# Reading a Nanobody Interface, One Replacement at a Time

Target, a UspA domain-containing protein from Actinomycetota: MTRPVLVGWSGSEVSNRAVEVAAGFAERRGVALRVVLGWDFLDQPGYEFDPQITPEKVQKTLERAVVAVRERHPSVLITCEALMGWAPAVVTEAAEFADLLVLGRSDKTKGHFGDWSPDVLVRRVRVPVVYVP
Binder, the starting nanobody: QVQLQESGGGLVQAGGSLRLSCAASGNISGIKGMGWYRQAPGKEREFVAAIVTDGTTFYADSVKGRFTISRDNAKNTVYLQMNSLKPEDTAVYYCASKNFEYWGQGTQVTVSS

The predicted pose of the binder on its target:
């Protein structure tokens, strides 16, 4: 079983671009694409805060986000999973089983997202990382 | 423009209780949810509890039944009542707003056996 291309999705426009780029890599390599969303009740996808959020709603949101990507890349097996947890840790752990990690590069000013910086991630993951602008 | 300040941490014996406070100041009108995260030495940061402006609460499984989150809107303060503390609860506790727009500096909780 070949290792998939892994991409992190957060509901941002840059993460949407990252999924598209990752689908292209998976297509060219002849491997699956795994899309993961690390989330929790204070870190929901998108900007709307849903006080009635459930894991099922989050998974549905992620599945909707990849519909168009599947249509554009019908030969790529795309799986997606919303995993509750600290998003950098979720993605780092998933990367252990990946061939390549793709992430959106965002201009974030809050300390929480510093865990996604190239300097931090090079110490945490053992696979190549591609940052999509 | 918003500051979050934690207080109430300290050293406590296993089985004991602590109450953490997170006071919000500045332009707080847009904050719809606040809550607590914790990070133990050598471990990843983890979600503990959250409360939204309509009063809905969320808890990590590891703290359900032992911790209670509440909000005093007049004081713009969120509380975490921690009962039946265990050594595994030892961590720095951080207050955060929705989507991590604002974070506090953290307060240390140490639970001795």
């Amino acid at each position: 079983m070949t290792r998939p291309v892994l991409v992190g999705w957060s509901g941002s426009e840059v993460s949407n671009r990252a999924v598209e780029v990752a689908a292209g890599f998976a297509e060219r390599r002849g491997v699956a694409l795994r899309v993961v969303l690390g989330w929790d009740f204070l870190d929901q996808p998108g900007y709307e805060f849903d006080p009635q959020i459930t894991p099922e709603k989050v998974q549905k949101t992620l599945e909707r986000a990849v519909v168009a990507v599947r249509e554009r890349h019908p030969s790529v097996l795309i799986t997606c999973e919303a995993l509750m947890g600290w998003a950098p840790a979720v993605v780092t752990e998933a990367a252990e089983f990946a061939d390549l990690l793709v992430l959106g590069r965002s201009d974030k000013t809050k300390g929480h997202f510093g865990d996604w910086s190239p300097d931090v991630l090079v110490r945490r993951v053992r696979v190549p990382v591609v940052y999509v602008p | 423009q918003v500051q979050l300040q934690e207080s109430g941490g300290g050293l406590v014996q296993a089985g004991g209780s602590l109450r953490l406070s997170c006071a919000a100041s500045g332009n707080i009108s847009g904050i719809k949810g606040m809550g607590w995260y914790r990070q133990a030495p050598g471990k990843e940061r983890e979600f503990v509890a959250a409360i939204v402006t309509d009063g809905t609460t969320f808890y990590a499984d590891s703290v359900k039944g032992r911790f209670t989150i509440s909000r005093d809107n007049a004081k713009n303060t969120v509380y975490l009542q921690m009962n039946s503390l265990k050594p595994e609860d030892t961590a720095v506790y951080y207050c955060a707003s929705k989507n991590f727009e604002y974070w506090g500096q953290g307060t240390q909780v140490t639970v001795s056996s």

Residues are numbered sequentially along each chain as shown. All structures here are models, and every effect on binding is a computed interface score, not a laboratory measurement.

The target site is mostly loop. One stretch, Asp40 to Ile53, mixes greasy residues (Phe41, Leu42, Phe49, Pro51) with acidic ones (Asp40, Asp43, Glu48, Asp50). A second, Lys108 to Phe113, lies near Trp86, and helical Ala89 and Arg124 complete the surface.

In the starting model, the binder's framework supplied much of the contact. Tyr37 hydrogen-bonded to target Asp40, Glu44 formed a salt bridge with Arg124, Arg45 packed on Trp86, and Phe47 covered Asp40 and Phe41. From CDR2, Ala50 met Leu42, Val52 met Phe49 and Pro51, and Phe58 met Phe41. In CDR3, Lys98 lay on Phe49, Asn99 paired backbone to backbone with Leu42, and Phe100 sat against Asp43 and His112, the last also touched by framework Trp103.

Each candidate below is compared with the incumbent, the top-ranked design at that point.

## 1. Gly33Arg/Phe58Tyr

This candidate changed Gly33 in CDR1 and Phe58 in CDR2. Its predicted binding was weaker, so the incumbent stayed. Gly33 had only grazed target Leu42 and Phe49, while Phe58 packed on Phe41. The new pair gave no dependable model, so its contacts cannot be read. Arginine's bulk and tyrosine's added polarity are both possible causes, and the pairing cannot separate them.

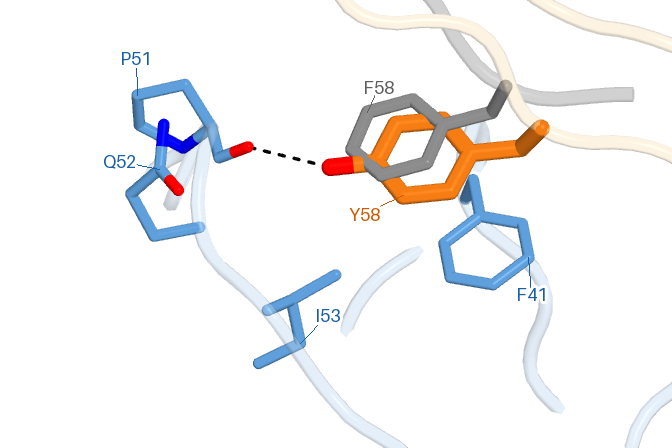
Phe58Tyr near target Phe41, Pro51, Gln52 and Ile53, with the old side chain in gray, the new one in orange and the target's residues in blue. The close-ups each come from a single predicted structure, whose polar contacts are dashed; some don't hold up in repeat predictions, and the text doesn't count them.

## 2. Ala50Gly/Asn99Asp

Here one replacement fell in CDR2 and the other in CDR3. Predicted affinity was essentially unchanged, and the incumbent was kept. Ala50 had packed on target Leu42, and glycine only grazed it. Residue 99 lost its backbone pairing with Leu42. Binder Phe47 now packed on Leu42, which may have offset those losses.

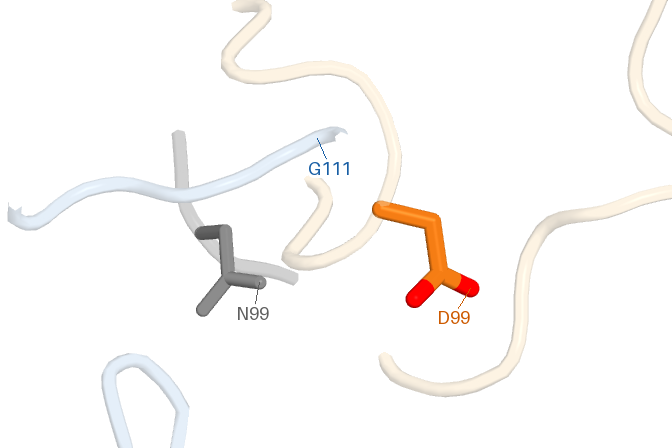
Asn99Asp near target Gly111, with the old binder laid onto the new pose.

## 3. Phe100Gly

Residue 100 sits in CDR3. The candidate was superior by the score and became the incumbent, carrying Gly100 forward. Phe100 had packed on target Asp43 and His112, whereas glycine barely reached Asp43. Elsewhere the binder gained packing: Phe47 on Leu42, and Thr56 and Phe58 on Pro51. Removing a large ring probably let these neighbors settle closer.

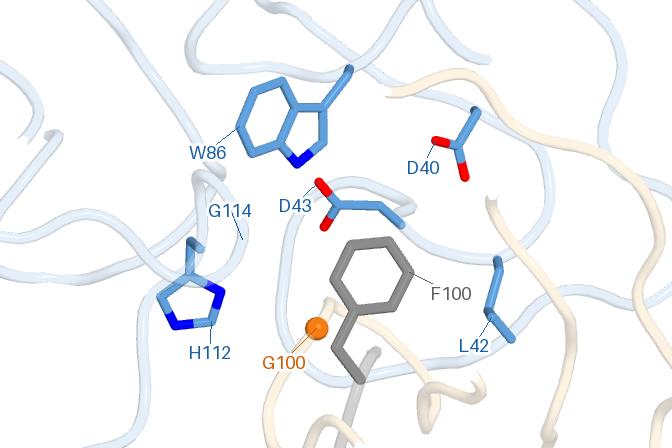
Phe100Gly near target Asp40, Leu42, Asp43, Trp86, His112 and Gly114.

## 4. Val52Leu/Lys98Gly

This candidate paired a CDR2 replacement with one in CDR3. It ranked far lower than the incumbent, which remained in place. Leu52 packed on target Pro51 where Val52 had packed on Phe49. Lys98 had packed on Glu48 and Phe49, and its side chain had hydrogen-bonded to the backbone of Gly46 and Glu48; Gly98 merely skimmed Leu42 and Phe49. Phe58 also lost Ile53. Glycine has no side chain to replace lysine's contacts, a likely cause, though the two edits were not tested apart.

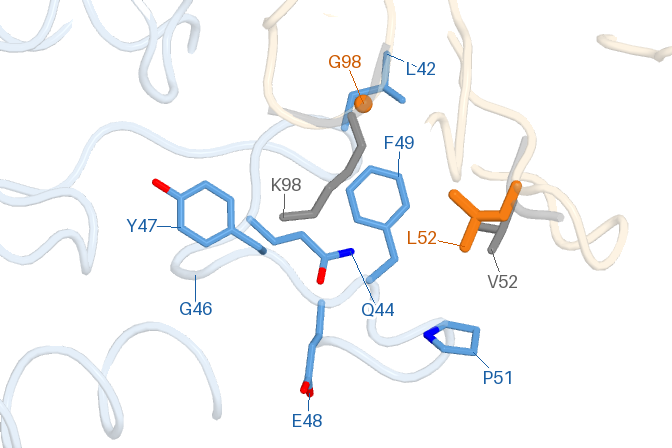
Lys98Gly and Val52Leu near target Leu42, Gln44, Gly46, Tyr47, Glu48, Phe49 and Pro51.

## 5. Gly100Pro/Glu101Pro

Two adjacent CDR3 residues both became proline. The candidate was expected to be a stronger binder, and both prolines were carried forward. Pro100 made no lasting target contact, but Pro101 packed on Phe113, where Glu101 had only brushed Thr109 and Lys110. Lys98 gained packing on Leu42, a salt bridge with Asp43 and a hydrogen bond to the backbone of Gln44. Asn99 gave up its bonds to Leu42 and Gly46. The new pairing of opposite charges plausibly helped; the share owed to each proline is unknown.

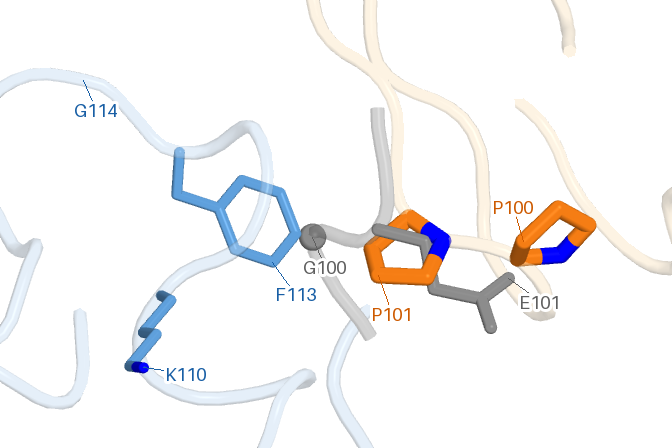
Glu101Pro and Gly100Pro near target Lys110, Phe113 and Gly114.

## 6. Tyr102Asn

Tyr102 lies near the end of CDR3. With asparagine there, predicted affinity decreased, and the incumbent held. Neither side chain made a steady contact with the target, so the contacts do not explain the loss. An indirect effect within the binder is possible, but the model does not show one.

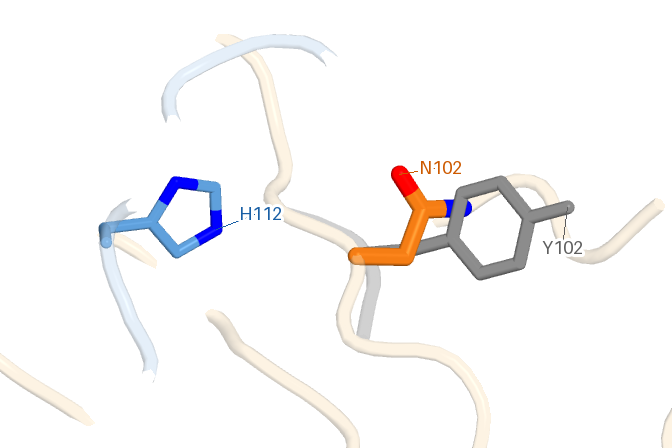
Tyr102Asn near target His112.

## 7. Phe58Leu

This replacement returned to CDR2 position 58, now on its own. The candidate was inferior by a wide margin, and Phe58 was retained. Phe58 had packed on target Phe41, Pro51 and Ile53; leucine kept only Phe41. The salt bridge between Lys98 and Asp43 also disappeared. Leucine is greasy too, so the difference probably lies in the size and aromatic character of the lost ring.

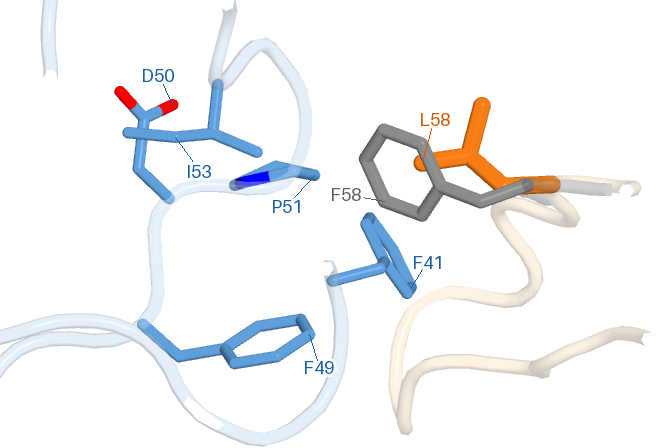
Phe58Leu near target Phe41, Phe49, Asp50, Pro51 and Ile53.

## 8. Tyr59Met/Lys98Ile

One edit was in CDR2, the other in CDR3. Predicted binding was much weaker, and neither was kept. Tyr59 had only touched Phe41 lightly. Lys98 had packed on Leu42 and Phe49, paired with Asp43 and hydrogen-bonded to the backbone of Gln44. The candidate's own pose was too uncertain to interpret. Isoleucine cannot carry lysine's positive charge, which probably mattered, although Tyr59Met may have contributed.

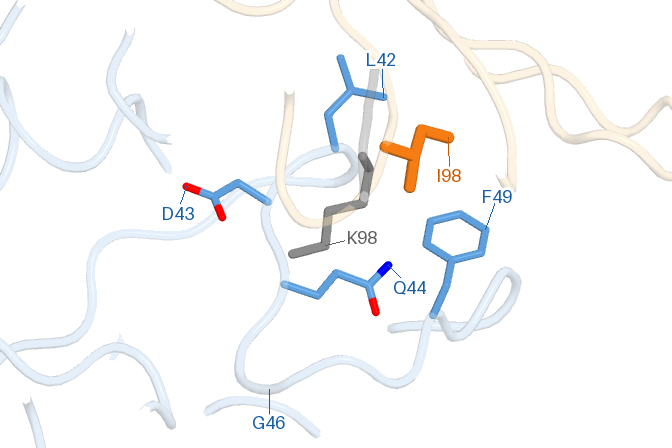
Lys98Ile near target Leu42, Asp43, Gln44, Gly46 and Phe49.

## 9. Gly35Leu

Gly35 sits in CDR1. Its replacement was expected to be a far weaker binder, and the incumbent was unchanged. Glycine had made only slight contact with target Leu42, and no reliable pose emerged with leucine. A sizable side chain where there had been none may simply not have fitted.

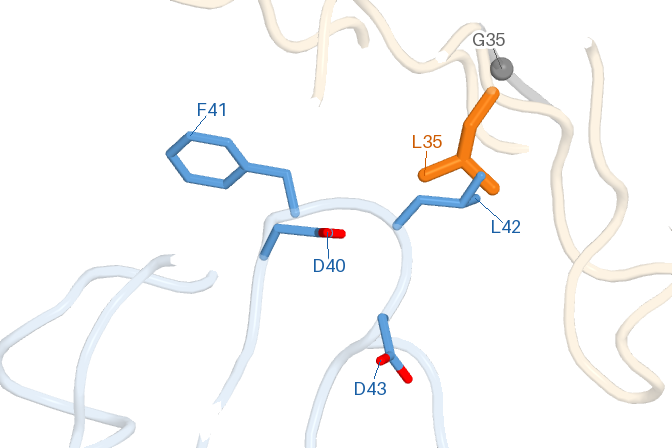
Gly35Leu near target Asp40, Phe41, Leu42 and Asp43, with the variant laid onto the earlier design's pose.

## 10. Phe58Thr

Position 58 was changed again, this time to a small, partly polar residue. The candidate ranked far below the incumbent, which kept Phe58. Threonine still packed on target Phe41 but lost Pro51 and Ile53. Ala50 and Val52 moved onto Phe41, yet Thr56 left Pro51, and Lys98 lost both its salt bridge with Asp43 and its bond to the backbone of Gln44. Threonine was probably too small to cover this greasy patch.

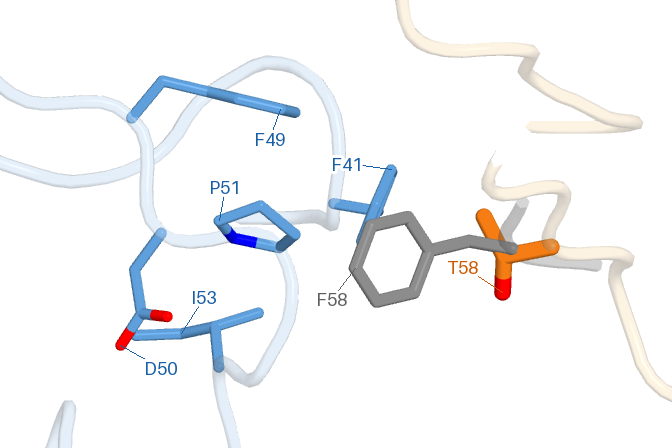
Phe58Thr near target Phe41, Phe49, Asp50, Pro51 and Ile53.

## 11. Gly33Asp/Ala96Ser

This candidate altered CDR1 and the start of CDR3. Predicted affinity decreased sharply, so both original residues stayed. Each had only grazed target Leu42, and the new pose could not be trusted. Both edits added polarity beside a greasy residue, a plausible fault, but their effects cannot be separated.

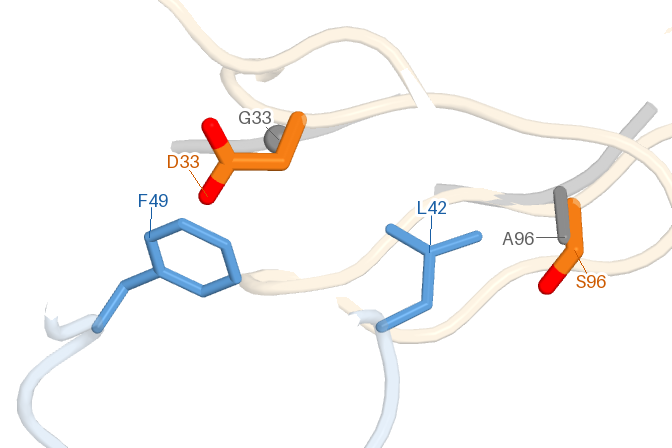
Gly33Asp and Ala96Ser near target Leu42 and Phe49.

## 12. Gly30Ser/Val52Leu

Val52Leu appeared again, now with a CDR1 replacement. This candidate ranked higher, and Ser30 and Leu52 joined the incumbent. Residue 30 made no steady target contact before or after. Val52 had packed on Phe49; Leu52 packed on both Phe49 and Pro51, although Lys98 lost its bond to the backbone of Gln44. Leucine's larger greasy surface probably suited this patch, but a contribution from Ser30 cannot be excluded.

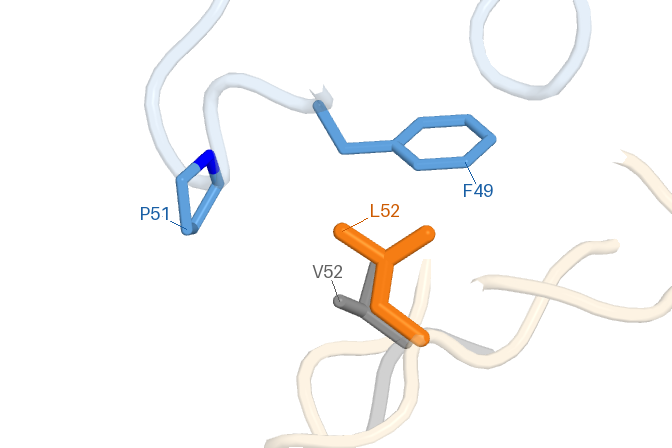
Val52Leu near target Phe49 and Pro51.

## 13. Thr56Lys/Tyr102Trp

The edits were in CDR2 and late CDR3. The candidate was greatly inferior by the score and was not adopted. Thr56 had packed on target Pro51, while Lys56 just touched Gln52. Residue 102 still made no steady contact. The whole pose shifted: Phe58 lost Pro51 and Ile53, and Lys98 lost its salt bridge with Asp43. A charged lysine is a poor match for nonpolar Pro51, but Tyr102Trp could also have played a part.

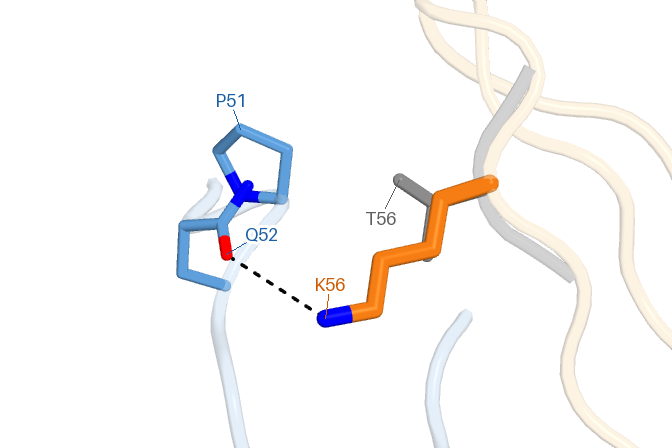
Thr56Lys near target Pro51 and Gln52, with the old binder laid onto the new pose.

## 14. Pro100Leu

Position 100 in CDR3 was changed from proline to leucine. Predicted binding became much weaker, and Pro100 remained. Proline had only lightly touched target Thr109, and the leucine version gave no trustworthy pose. Both residues are nonpolar, so polarity does not account for the drop, and the contacts leave it unexplained.

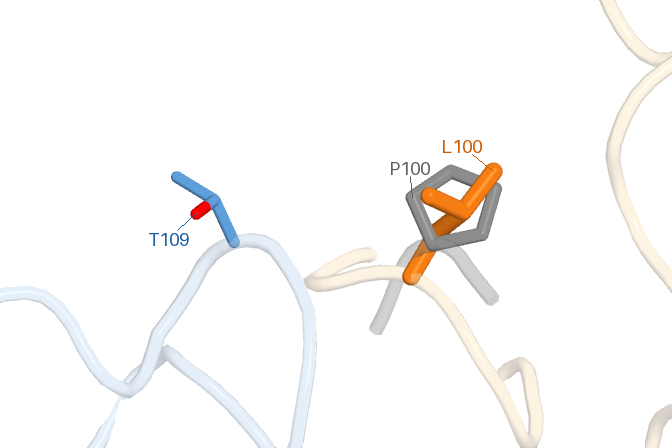
Pro100Leu near target Thr109, with the variant laid onto the earlier design's pose.

## 15. Pro101Ala/Tyr102Leu

These neighbors close CDR3. The candidate scored level with the incumbent, which was retained. Pro101 had packed on target Thr109 and Phe113; Ala101 barely met Thr109. Ala96 also left Phe113, and Lys98 exchanged a bond to the backbone of Gly111 for one to that of Gln44. Alanine's smaller size fits the lost packing, but why the score held is unclear, since Leu102 made no steady contact.

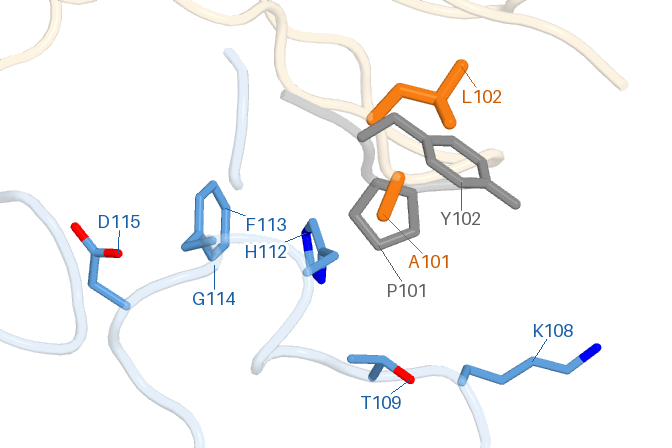
Pro101Ala and Tyr102Leu near target Lys108, Thr109, His112, Phe113, Gly114 and Asp115.

## 16. Pro100Asn

Position 100 now received a polar residue. The candidate was expected to be a much weaker binder, leaving Pro100 in the incumbent. Asn100 only brushed target His112. Trp103 gained packing on His112, but Lys98 lost its bond to the backbone of Gly111, and Asn99 lost one to the backbone of Tyr47. Those lost polar contacts may explain part of the fall.

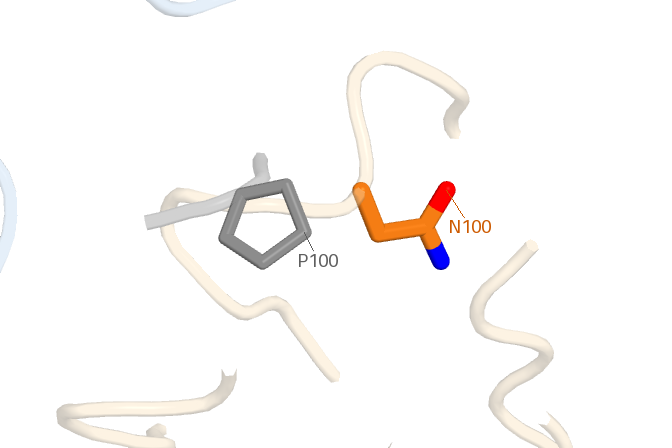
Pro100Asn, with the old binder laid onto the new pose and no target residue close enough to be drawn.

## 17. Ser97Tyr

Ser97, early in CDR3, was exchanged for a much larger aromatic residue. The candidate ranked far lower, and Ser97 was kept. Serine had just touched target Phe113; tyrosine held no steady contact. Trp103 gained Trp86, but the bonds from Lys98 to the backbone of Gly111 and from Asn99 to that of Tyr47 were lost. Tyrosine's bulk probably disturbed its neighbors.

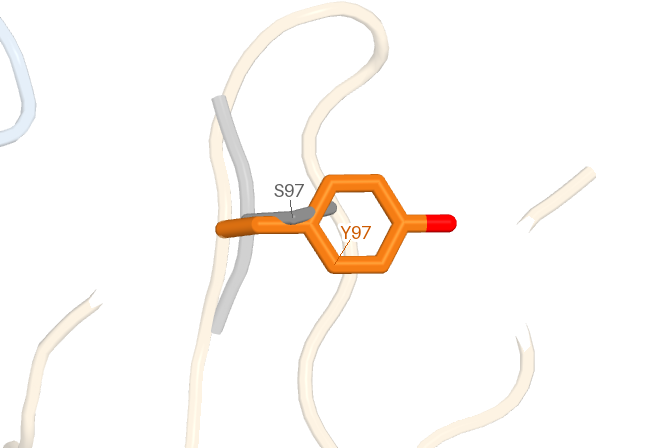
Ser97Tyr, with no target residue close enough to be drawn.

## 18. Pro101Ile

Position 101 was changed once more, from proline to isoleucine. Predicted affinity increased, and Ile101 entered the incumbent. It kept the packing on target Thr109 and Phe113, added Gly111, and gained a backbone-to-backbone hydrogen bond with Thr109. Tyr37 and Trp103 now packed on Trp86, while Lys98 lost its bond to the backbone of Gly111. Isoleucine's larger greasy side chain probably suited Phe113.

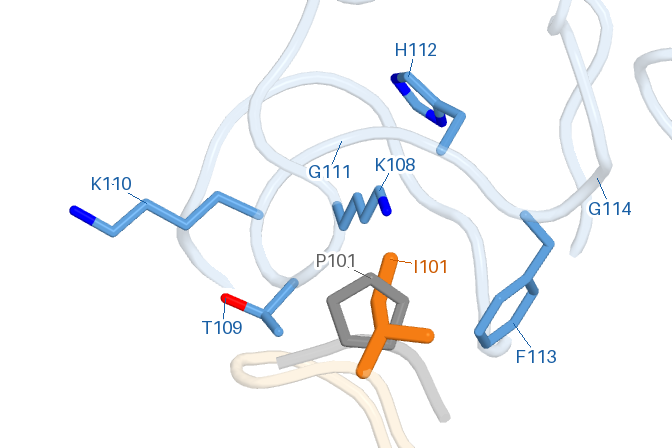
Pro101Ile near target Lys108, Thr109, Lys110, Gly111, His112, Phe113 and Gly114.

## The final design

This last incumbent was the best design overall, and its predicted binding was far stronger than the start's. It carries Gly30Ser, Val52Leu, Phe100Pro and Glu101Ile.

Final binder: QVQLQESGGGLVQAGGSLRLSCAASGNISSIKGMGWYRQAPGKEREFVAAILTDGTTFYADSVKGRFTISRDNAKNTVYLQMNSLKPEDTAVYYCASKNPIYWGQGTQVTVSS

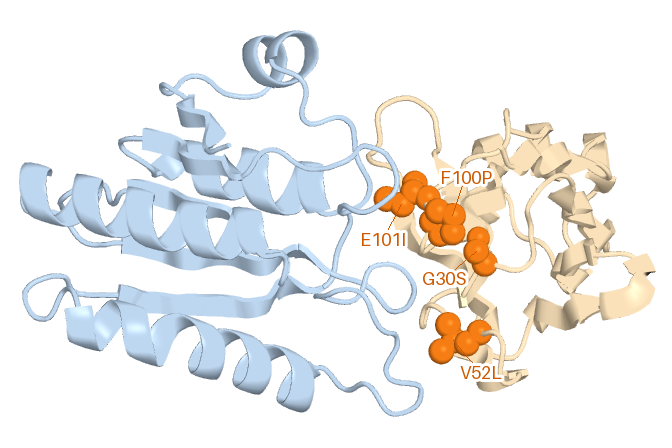
The whole final complex, with the target in pale blue, the binder in pale orange and the side chains that differ from the start as orange spheres.

## What this target wants from a binder

The predictions favor a greasy CDR2 surface against Phe41, Phe49, Pro51 and Ile53. Position 58 wants phenylalanine: leucine and threonine each fared far worse alone, and tyrosine did worse alongside another edit. Leucine is favored at 52, though it succeeded only together with Ser30. Threonine at 56 suits Pro51, and lysine there looks unwise, with the doubt that it was tested in a pair.

In CDR3, position 98 wants a long, positively charged side chain that can pack on Leu42 and Phe49 and pair with Asp43. Both replacements of Lys98 came with other edits, but the salt bridge also vanished in several poor candidates. Asn99 is worth keeping for its bond to the Tyr47 backbone, although aspartate, tried early and in a pair, cost nothing. Position 100 favors proline over leucine or asparagine, for reasons the contacts do not reveal. Position 101 favors a greasy, branched isoleucine facing Thr109 and Phe113.

The framework contacts also deserve preserving: Tyr37 with Asp40, Glu44 with Arg124, Arg45 and Trp103 with Trp86, and Phe47 with Leu42. None was tested by replacement. Things to avoid are bulk at Gly35 and Ser97, probably any side chain at Gly33, and asparagine at Tyr102, a residue that seems to matter without touching the target.